A glycine sits amid the leucines and isoleucines of one helical face of ribosomal RNA small subunit methyltransferase B, from Pseudomonadota. That face is the site for a 66-residue minibinder with two helices. Every structure and binding effect here is computed, not measured.

The target sequence, possibly a single domain: MKKQRNLRSMAAQAVEQVVEQGQSLSNILPPLQQKVSDKDKALLQELCFGVLRTLSQLDWLINKLMARPMTGKQRTVHYLIMVGLYQLLYTRIPPHAALAENG

The starting binder: SSERAEKFKEKAEEIFEEAIEDFIEYLEDNEDDDGDDDEVIELLNRYKEAKQKIIDYLVKKIKKAQ

Modelled complex:
Amino acid sequence: MKKQRNLRSMAAQAVEQVVEQGQSLSNILPPLQQKVSDKDKALLQELCFGVLRTLSQLDWLINKLMARPMTGKQRTVHYLIMVGLYQLLYTRIPPHAALAENG
Amino acid sequence: SSERAEKFKEKAEEIFEEAIEDFIEYLEDNEDDDGDDDEVIELLNRYKEAKQKIIDYLVKKIKKAQ
């Protein structure tokens, strides 16, 4: 009963709402942060901002590698992958470091 | 150099496994009236496919950079 509750999914859906529905992150993020511990509020914000800052690079990579695009109900999976990619690629890298420095 | 690629692969697999576990719990907590097992299975298959392709691509890039 003791799992960190859904942070990556929450980030993925927040980013999806911003990108697909034109929502403002400043309106979406505070209600989501109320659902998590104080320690996790900063992490949730970092994931959302990070993915949005690198959106075109992450989107390009996923679309390059997937022959069949993720559409409709599968779009949340697309953004969940972006969150994971951001964590993987940018954990030790300055803000402007692109995929080319990932070697 | 193959040690760096293997460490990267292990880190990537851990990150994507944690993310999908998070997503499964989200589905269980927020499932609406029309949750369909076939749709959930397809979502998971799409995630696994994407994860594998991404990891393979990035590992290959690391090996070539060495």
């Amino acid at each position: 009963m003791k799992k960190q509750r859904n942070l990556r999914s929450m980030a993925a859906q927040a980013v999806e709402q911003v990108v697909e529905q034109g929502q403002s992150l400043s309106n979406i993020l505070p209600p989501l942060q109320q659902k998590v511990s104080d320690k996790d509020k900063a992490l949730l914000q970092e994931l959302c901002f990070g993915v949005l800052r690198t959106l075109s690079q992450l989107d390009w990579l996923i679309n390059k590698l997937m022959a069949r695009p993720m559409t409709g109900k599968q779009r949340t999976v697309h953004y969940l992958i972006m969150v994971g990619l951001y964590q993987l690629l940018y954990t030790r890298i300055p803000p402007h470091a692109a995929l080319a420095e990932n070697g | 150099s193959s040690e760096r690629a293997e460490k990267f692969k292990e880190k990537a697999e851990e990150i994507f496994e944690e993310a999908i576990e998070d997503f499964i719990e989200y589905l269980e907590d927020n499932e609406d009236d029309d949750g369909d097992d076939d749709e959930v299975i397809e979502l998971l298959n799409r995630y696994k496919e994407a994860k594998q392709k991404i990891i393979d691509y990035l590992v290959k890039k690391i090996k070539k950079a060495q």

The binder's first helix runs over that glycine, Gly84, and the target's neighbouring Leu80 and Leu88. Its second helix covers target residues including Leu65, Arg68 and Val77. Each candidate is built on and compared with the working design, the best so far, which at first is the starting binder.

## Tyr47 and Ala65

Does Y47V/A65G bind more tightly than the working design? No, predicted binding is far weaker. The binder's Tyr47, in the second helix, rests against the target's Val77, Leu80 and Ile81, while Ala65 makes no lasting contact. No reliable complex emerges for this candidate. Losing the ring is the likelier cause, though this pair alone cannot show it.

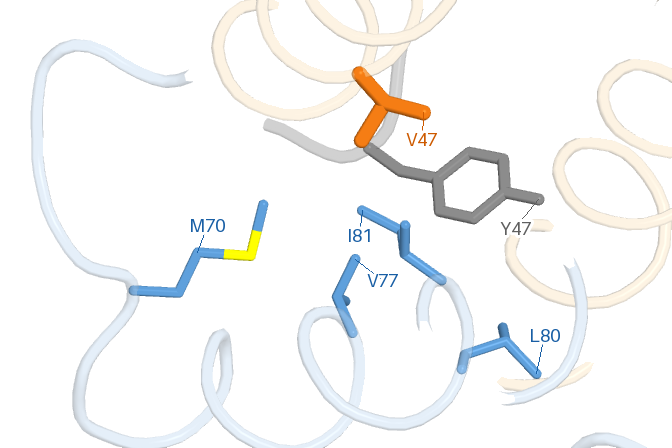
Y47V near target Val77, Leu80 and Ile81, with the old side chain gray, the new one orange and target residues blue. The close-ups each come from a single predicted structure, whose polar contacts are dashed; the text goes by what most predictions agree on, which may be fewer bonds.

## Lys11 and Phe23

Does K11V/F23E cost any binding? Yes, modelled binding falls. In the first helix, Lys11 leans on target Leu88, whereas valine only grazes Arg92. Glu23 keeps Phe23's contacts with target Thr76 and Leu80 and adds a salt bridge to Arg5, but loses Val77. A charge may be a poor trade for a ring on this oily surface, although either substitution could be responsible.

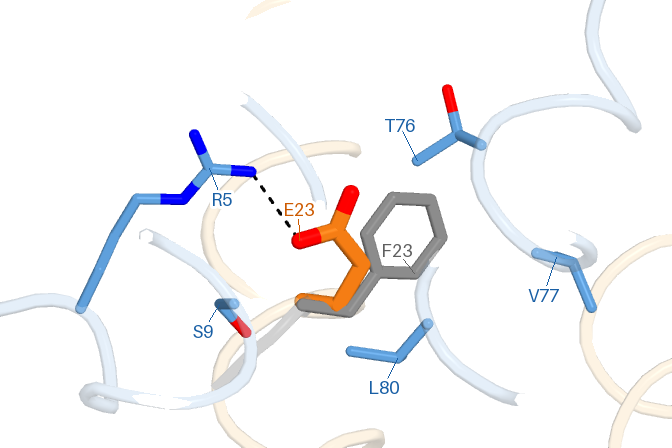
F23E with target Arg5, Thr76, Val77 and Leu80.

## Lys11 and Leu58

Which way would binding move with K11A/L58D? Sharply downward, in the prediction. Lys11 normally meets target Leu88, and the second helix's Leu58 brushes Leu85, Leu88 and Leu89. The candidate cannot be placed with confidence. Aspartate's charge beside three leucines is a plausible problem, but its effect is not isolated.

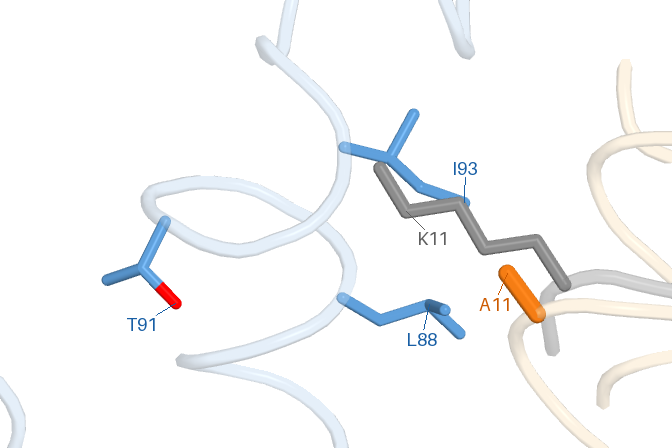
K11A with target Leu88, Thr91 and Ile93.

## Ile54

What does I54L do to affinity? It greatly lowers the computed affinity. Ile54, in the second helix, sits against target Leu65 and Leu85. Leucine keeps both and also reaches Leu61 and Ile62, so the contacts do not explain the loss. Touching more residues need not mean fitting better.

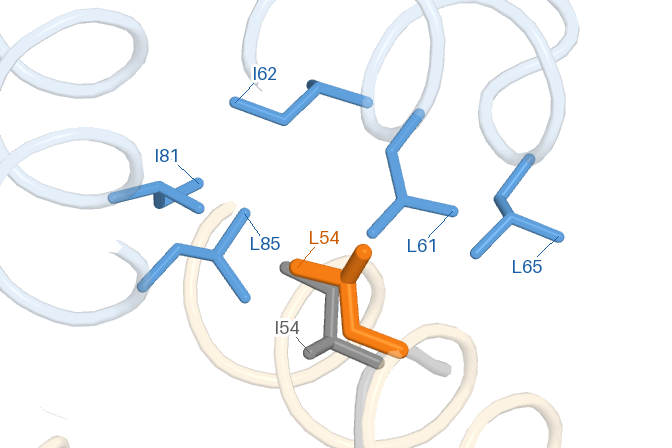
I54L with target Leu61, Ile62, Leu65 and Leu85.

## Gln66

Does Q66P do anything to binding? Not really; it is predicted to be neutral. The binder's last residue has no persistent target contact as either glutamine or proline, and the substitution is not kept.

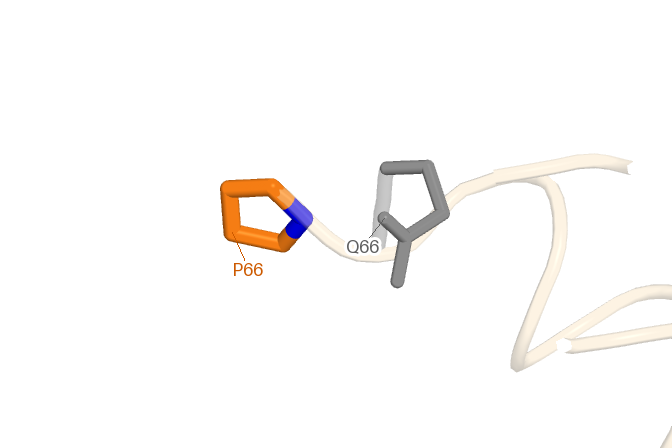
Q66P, with the old binder laid onto the new pose and no target residue near enough to draw.

## Arg46

Does R46H tighten binding? No, modelled binding is much weaker. From the second helix, Arg46 hydrogen-bonds to target Gln74 and the backbone of Arg68 and Pro69, despite Arg68's like charge. Histidine still bonds to Arg68 and Gln74 but misses Pro69, and the binder's Ala50 and Lys53 lose touch with target Ile81 and Leu65, respectively. The shorter, stiffer side chain may change how the helix sits.

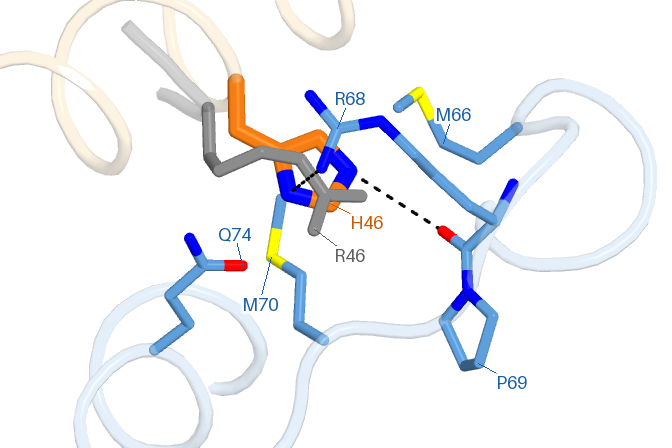
R46H with target Met66, Arg68, Pro69 and Gln74.

## Valine at position 47

Is there a cost to Y47V alone? Yes, a large predicted loss. With a small branched side chain replacing the ring that covers target Val77, Leu80 and Ile81, there is again no dependable complex. This substitution is therefore enough to do the damage without A65G.

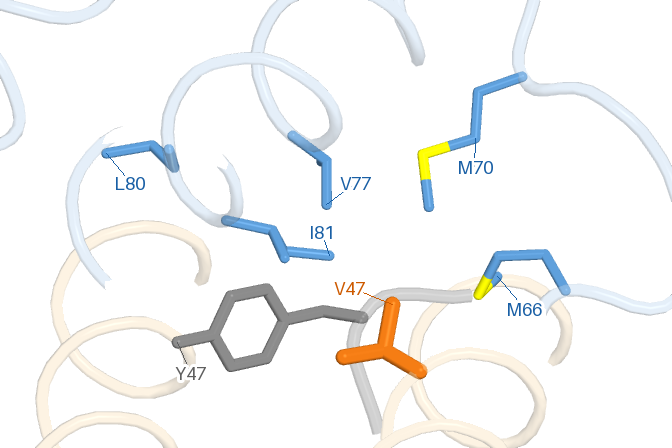
Y47V with target Met66, Met70, Val77, Leu80 and Ile81.

## Histidine at position 47

If the working design acquires Y47H, where does binding go? Far down, by computation. Histidine keeps a ring, yet the binder finds no convincing placement. The target's Val77, Leu80 and Ile81 seem to need a larger, less polar partner.

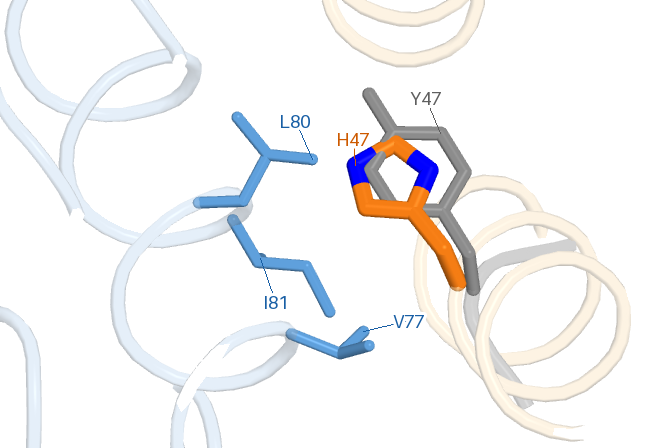
Y47H with target Val77, Leu80 and Ile81.

## Ala12

How does A12L affect affinity? Predicted affinity drops steeply. Ala12, in the first helix, holds its methyl group against target Leu88. The leucine version yields no trustworthy structure to inspect, but there may simply be too little room for it.

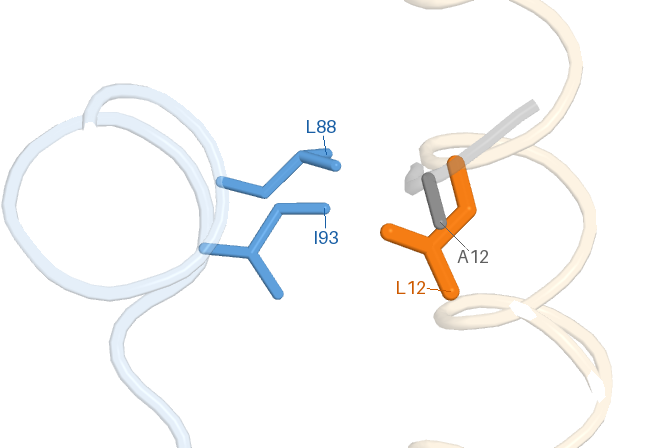
A12L with target Leu88 and Ile93.

## Glu25

Does E25D change binding at all? Hardly, in the model. The first helix's Glu25 only skims target Arg5 and Asn6, and the shorter aspartate makes no stable contact. The binder's Asp22 also loses a hydrogen bond to the Asn6 backbone, at no evident cost. Glu25 stays.

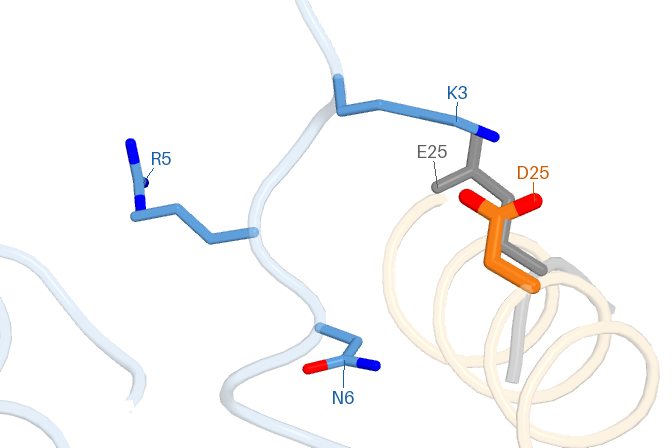
E25D with target Lys3, Arg5 and Asn6.

## Leu58

Is L58V a tighter binder? No, it is expected to be far weaker. Valine gives up Leu58's light contact with target Leu85, Leu88 and Leu89, and the binder's Phe16 parts from Leu85. Leucine may support the surrounding packing, and it also suits a helix better than valine does.

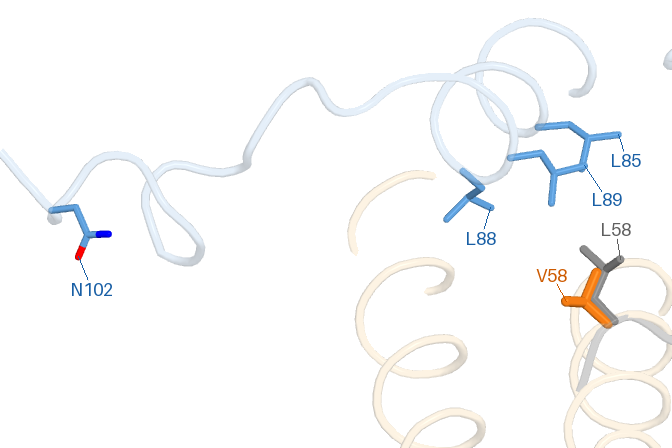
L58V with target Leu85, Leu88 and Leu89.

## Ala50 and Tyr57

Do we give up anything with A50N/Y57F? Yes, a great deal of predicted binding. In the second helix, Ala50 nestles against target Met66 and Ile81, while Tyr57 lies along Leu61, Lys64 and Leu65. The candidate has no reliable docked structure. A larger polar group at position 50 could be at fault, as could the missing hydroxyl at 57.

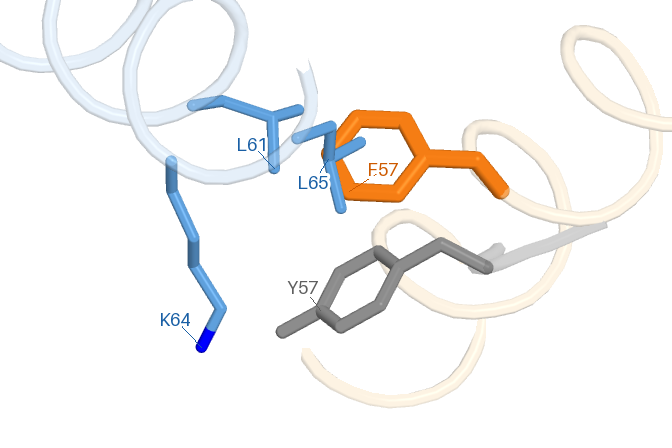
Y57F with target Leu61, Lys64 and Leu65, the candidate laid onto the earlier design's pose.

## Glu42

Which way would E42D push binding? Probably nowhere; the prediction stays flat. The second helix's Glu42 forms a salt bridge with target Arg68, whereas aspartate merely brushes Gln74. The bridge may be dispensable, or offset by a new hydrogen bond from binder Glu18 to target His96. The working design is unchanged.

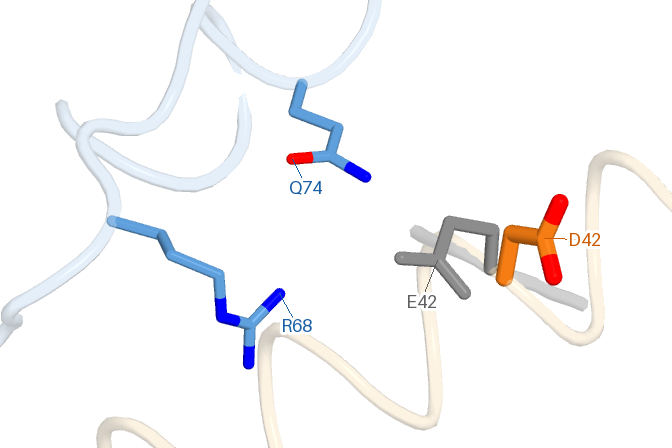
E42D with target Arg68 and Gln74.

## Phe16

What happens to affinity with F16L? Computed affinity falls a long way. Phe16 extends from the first helix across target Ile81, Gly84 and Leu85, but leucine reaches only Gly84. Glycine has no side chain, so it probably leaves a hollow that a broad ring fills better.

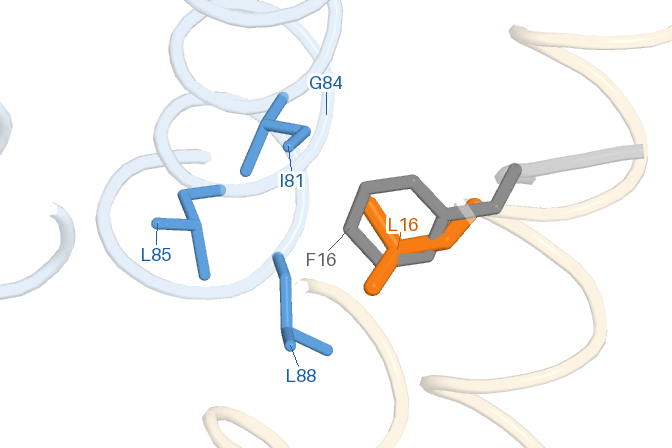
F16L with target Ile81, Gly84 and Leu85.

## Ile20 and Tyr47

Does I20E/Y47F make any difference? Yes, it strengthens predicted binding and becomes the working design. Phe47 retains tyrosine's contacts with target Val77, Leu80 and Ile81. In the first helix, Glu20 gives up isoleucine's faint touch on Leu80, while binder Glu14 picks up target Pro95. A large ring without a hydroxyl may best suit this hydrophobic patch, consistent with the valine and histidine results, but neither substitution can take sole credit.

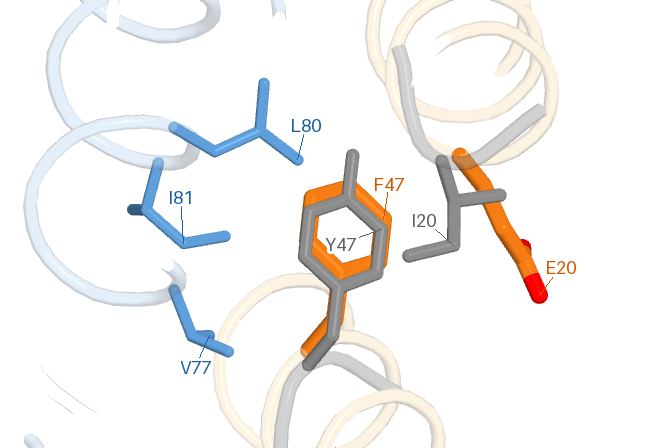
Y47F and I20E with target Val77, Leu80 and Ile81.

## Ala19 and Arg46

Does A19E/R46S bind more tightly than the new working design? No, modelled binding is essentially unchanged, and the pair is not kept. Ser46 loses arginine's hydrogen bonds to target Arg68 and Gln74. In the first helix, Glu19 keeps alanine's contact with target Leu80, reaches Arg8 and hydrogen-bonds to the Gly84 backbone. A gain at one position may mask a loss at the other.

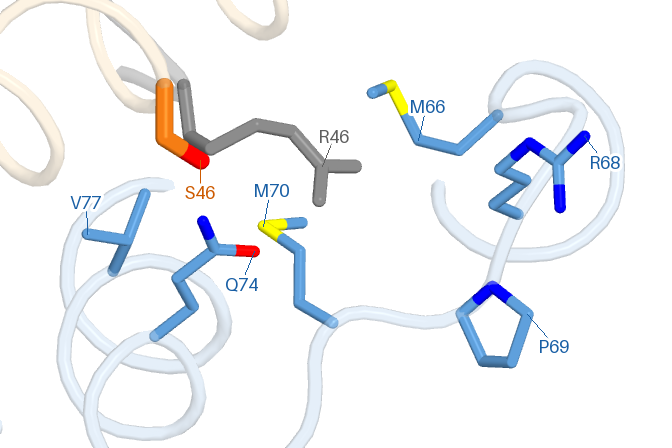
R46S with target Arg68, Gln74 and Val77.

## Glutamine at position 46

Does R46Q carry a cost? Yes, predicted binding suffers badly. Glutamine still touches target Gln74 but lacks arginine's hydrogen bonds to it and to the Arg68 backbone. Those bonds may outweigh the relief of removing a like charge. Serine loses them too without an overall penalty, but it has A19E for company.

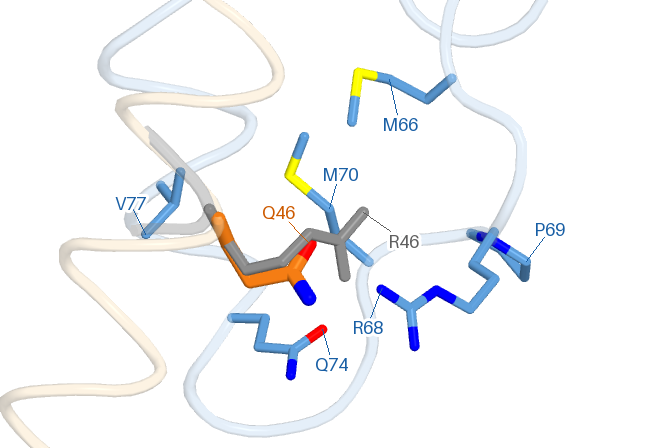
R46Q with target Arg68, Pro69 and Gln74.

## Glu10

Where would E10R take binding? Upward, according to the model, and it joins the working design. Neither side chain at this first-helix position steadily touches the target. Farther along, binder Asp22 rearranges its hydrogen bonds with target Ser9 and loses a salt bridge to Arg8. These shifts do not clearly explain the gain.

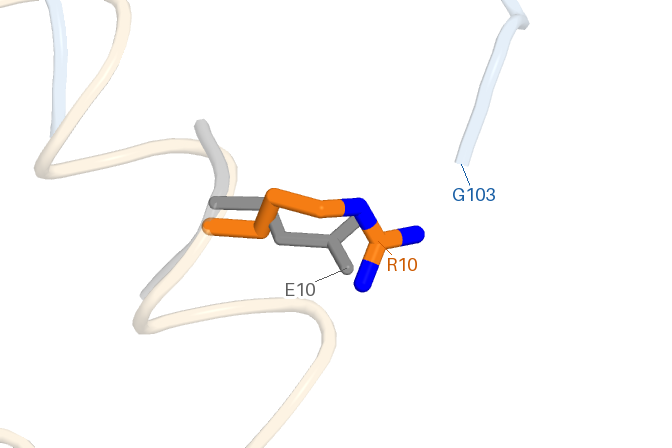
E10R with target Gly103.

## Glycine at position 12

What does A12G do to affinity? It lowers the predicted affinity, so alanine stays. Without the methyl group, position 12 scarcely reaches target Leu88, and glycine may also loosen the helix. Together with the leucine result, this suggests a space sized for a small side chain.

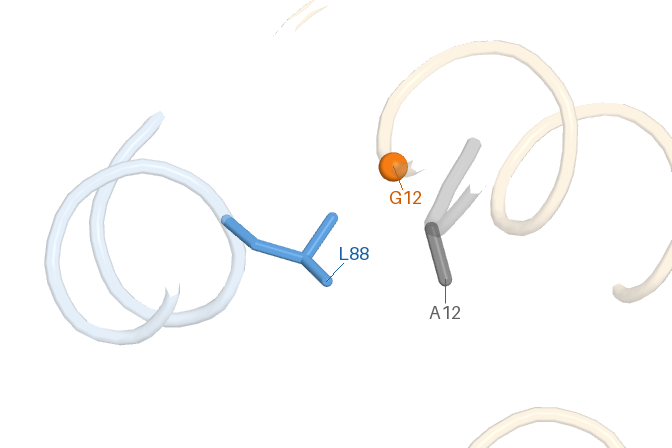
A12G with target Leu88.

## What the target wants

The best design overall carries E10R/I20E/Y47F. It has a confidently modelled interface and is predicted to bind better than the starting binder.

Its sequence: SSERAEKFKRKAEEIFEEAEEDFIEYLEDNEDDDGDDDEVIELLNRFKEAKQKIIDYLVKKIKKAQ

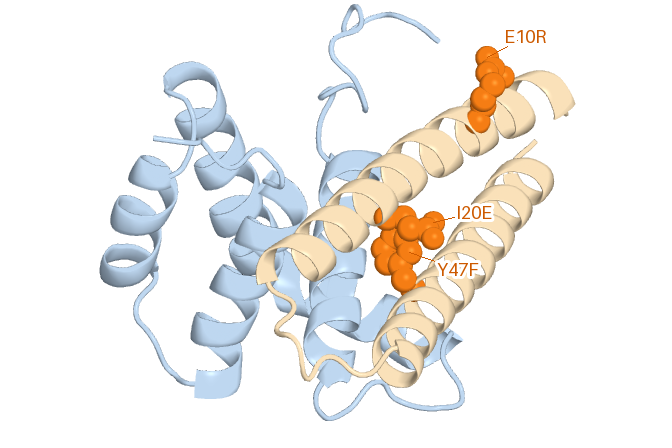
The final complex, with the target pale blue, the binder pale orange and the side chains that differ from the start as orange spheres.

The predictions favor large hydrophobic rings at the centre of the interface: binder Phe16 over target Gly84, and Phe47 against Val77, Leu80 and Ile81. Smaller replacements fare poorly at both. Phe23 probably belongs with them, though it is changed only in a pair.

Around those rings, shape matters. The favored binder residues are alanine at 12 against target Leu88, isoleucine at 54 against Leu65 and Leu85, and leucine at 58. Even conservative swaps here weaken computed binding. Paired substitutions also hint that charged or polar groups are best avoided at 23, 50 and 58.

At the polar rim, the predictions favor binder Arg46 over histidine or glutamine for reaching the target's Arg68 loop and Gln74. Binder Glu18, Asp22 and Tyr26 make polar contacts around target Arg8, Ser9 and Gln13, though their importance is untested. Positions 25, 42 and 66 tolerate the substitutions tried, and arginine is preferred to glutamate at 10 for reasons that remain unclear. Above all, the modelled target wants a closely fitted hydrophobic face, with broad rings where there is room and alanine where space looks tight.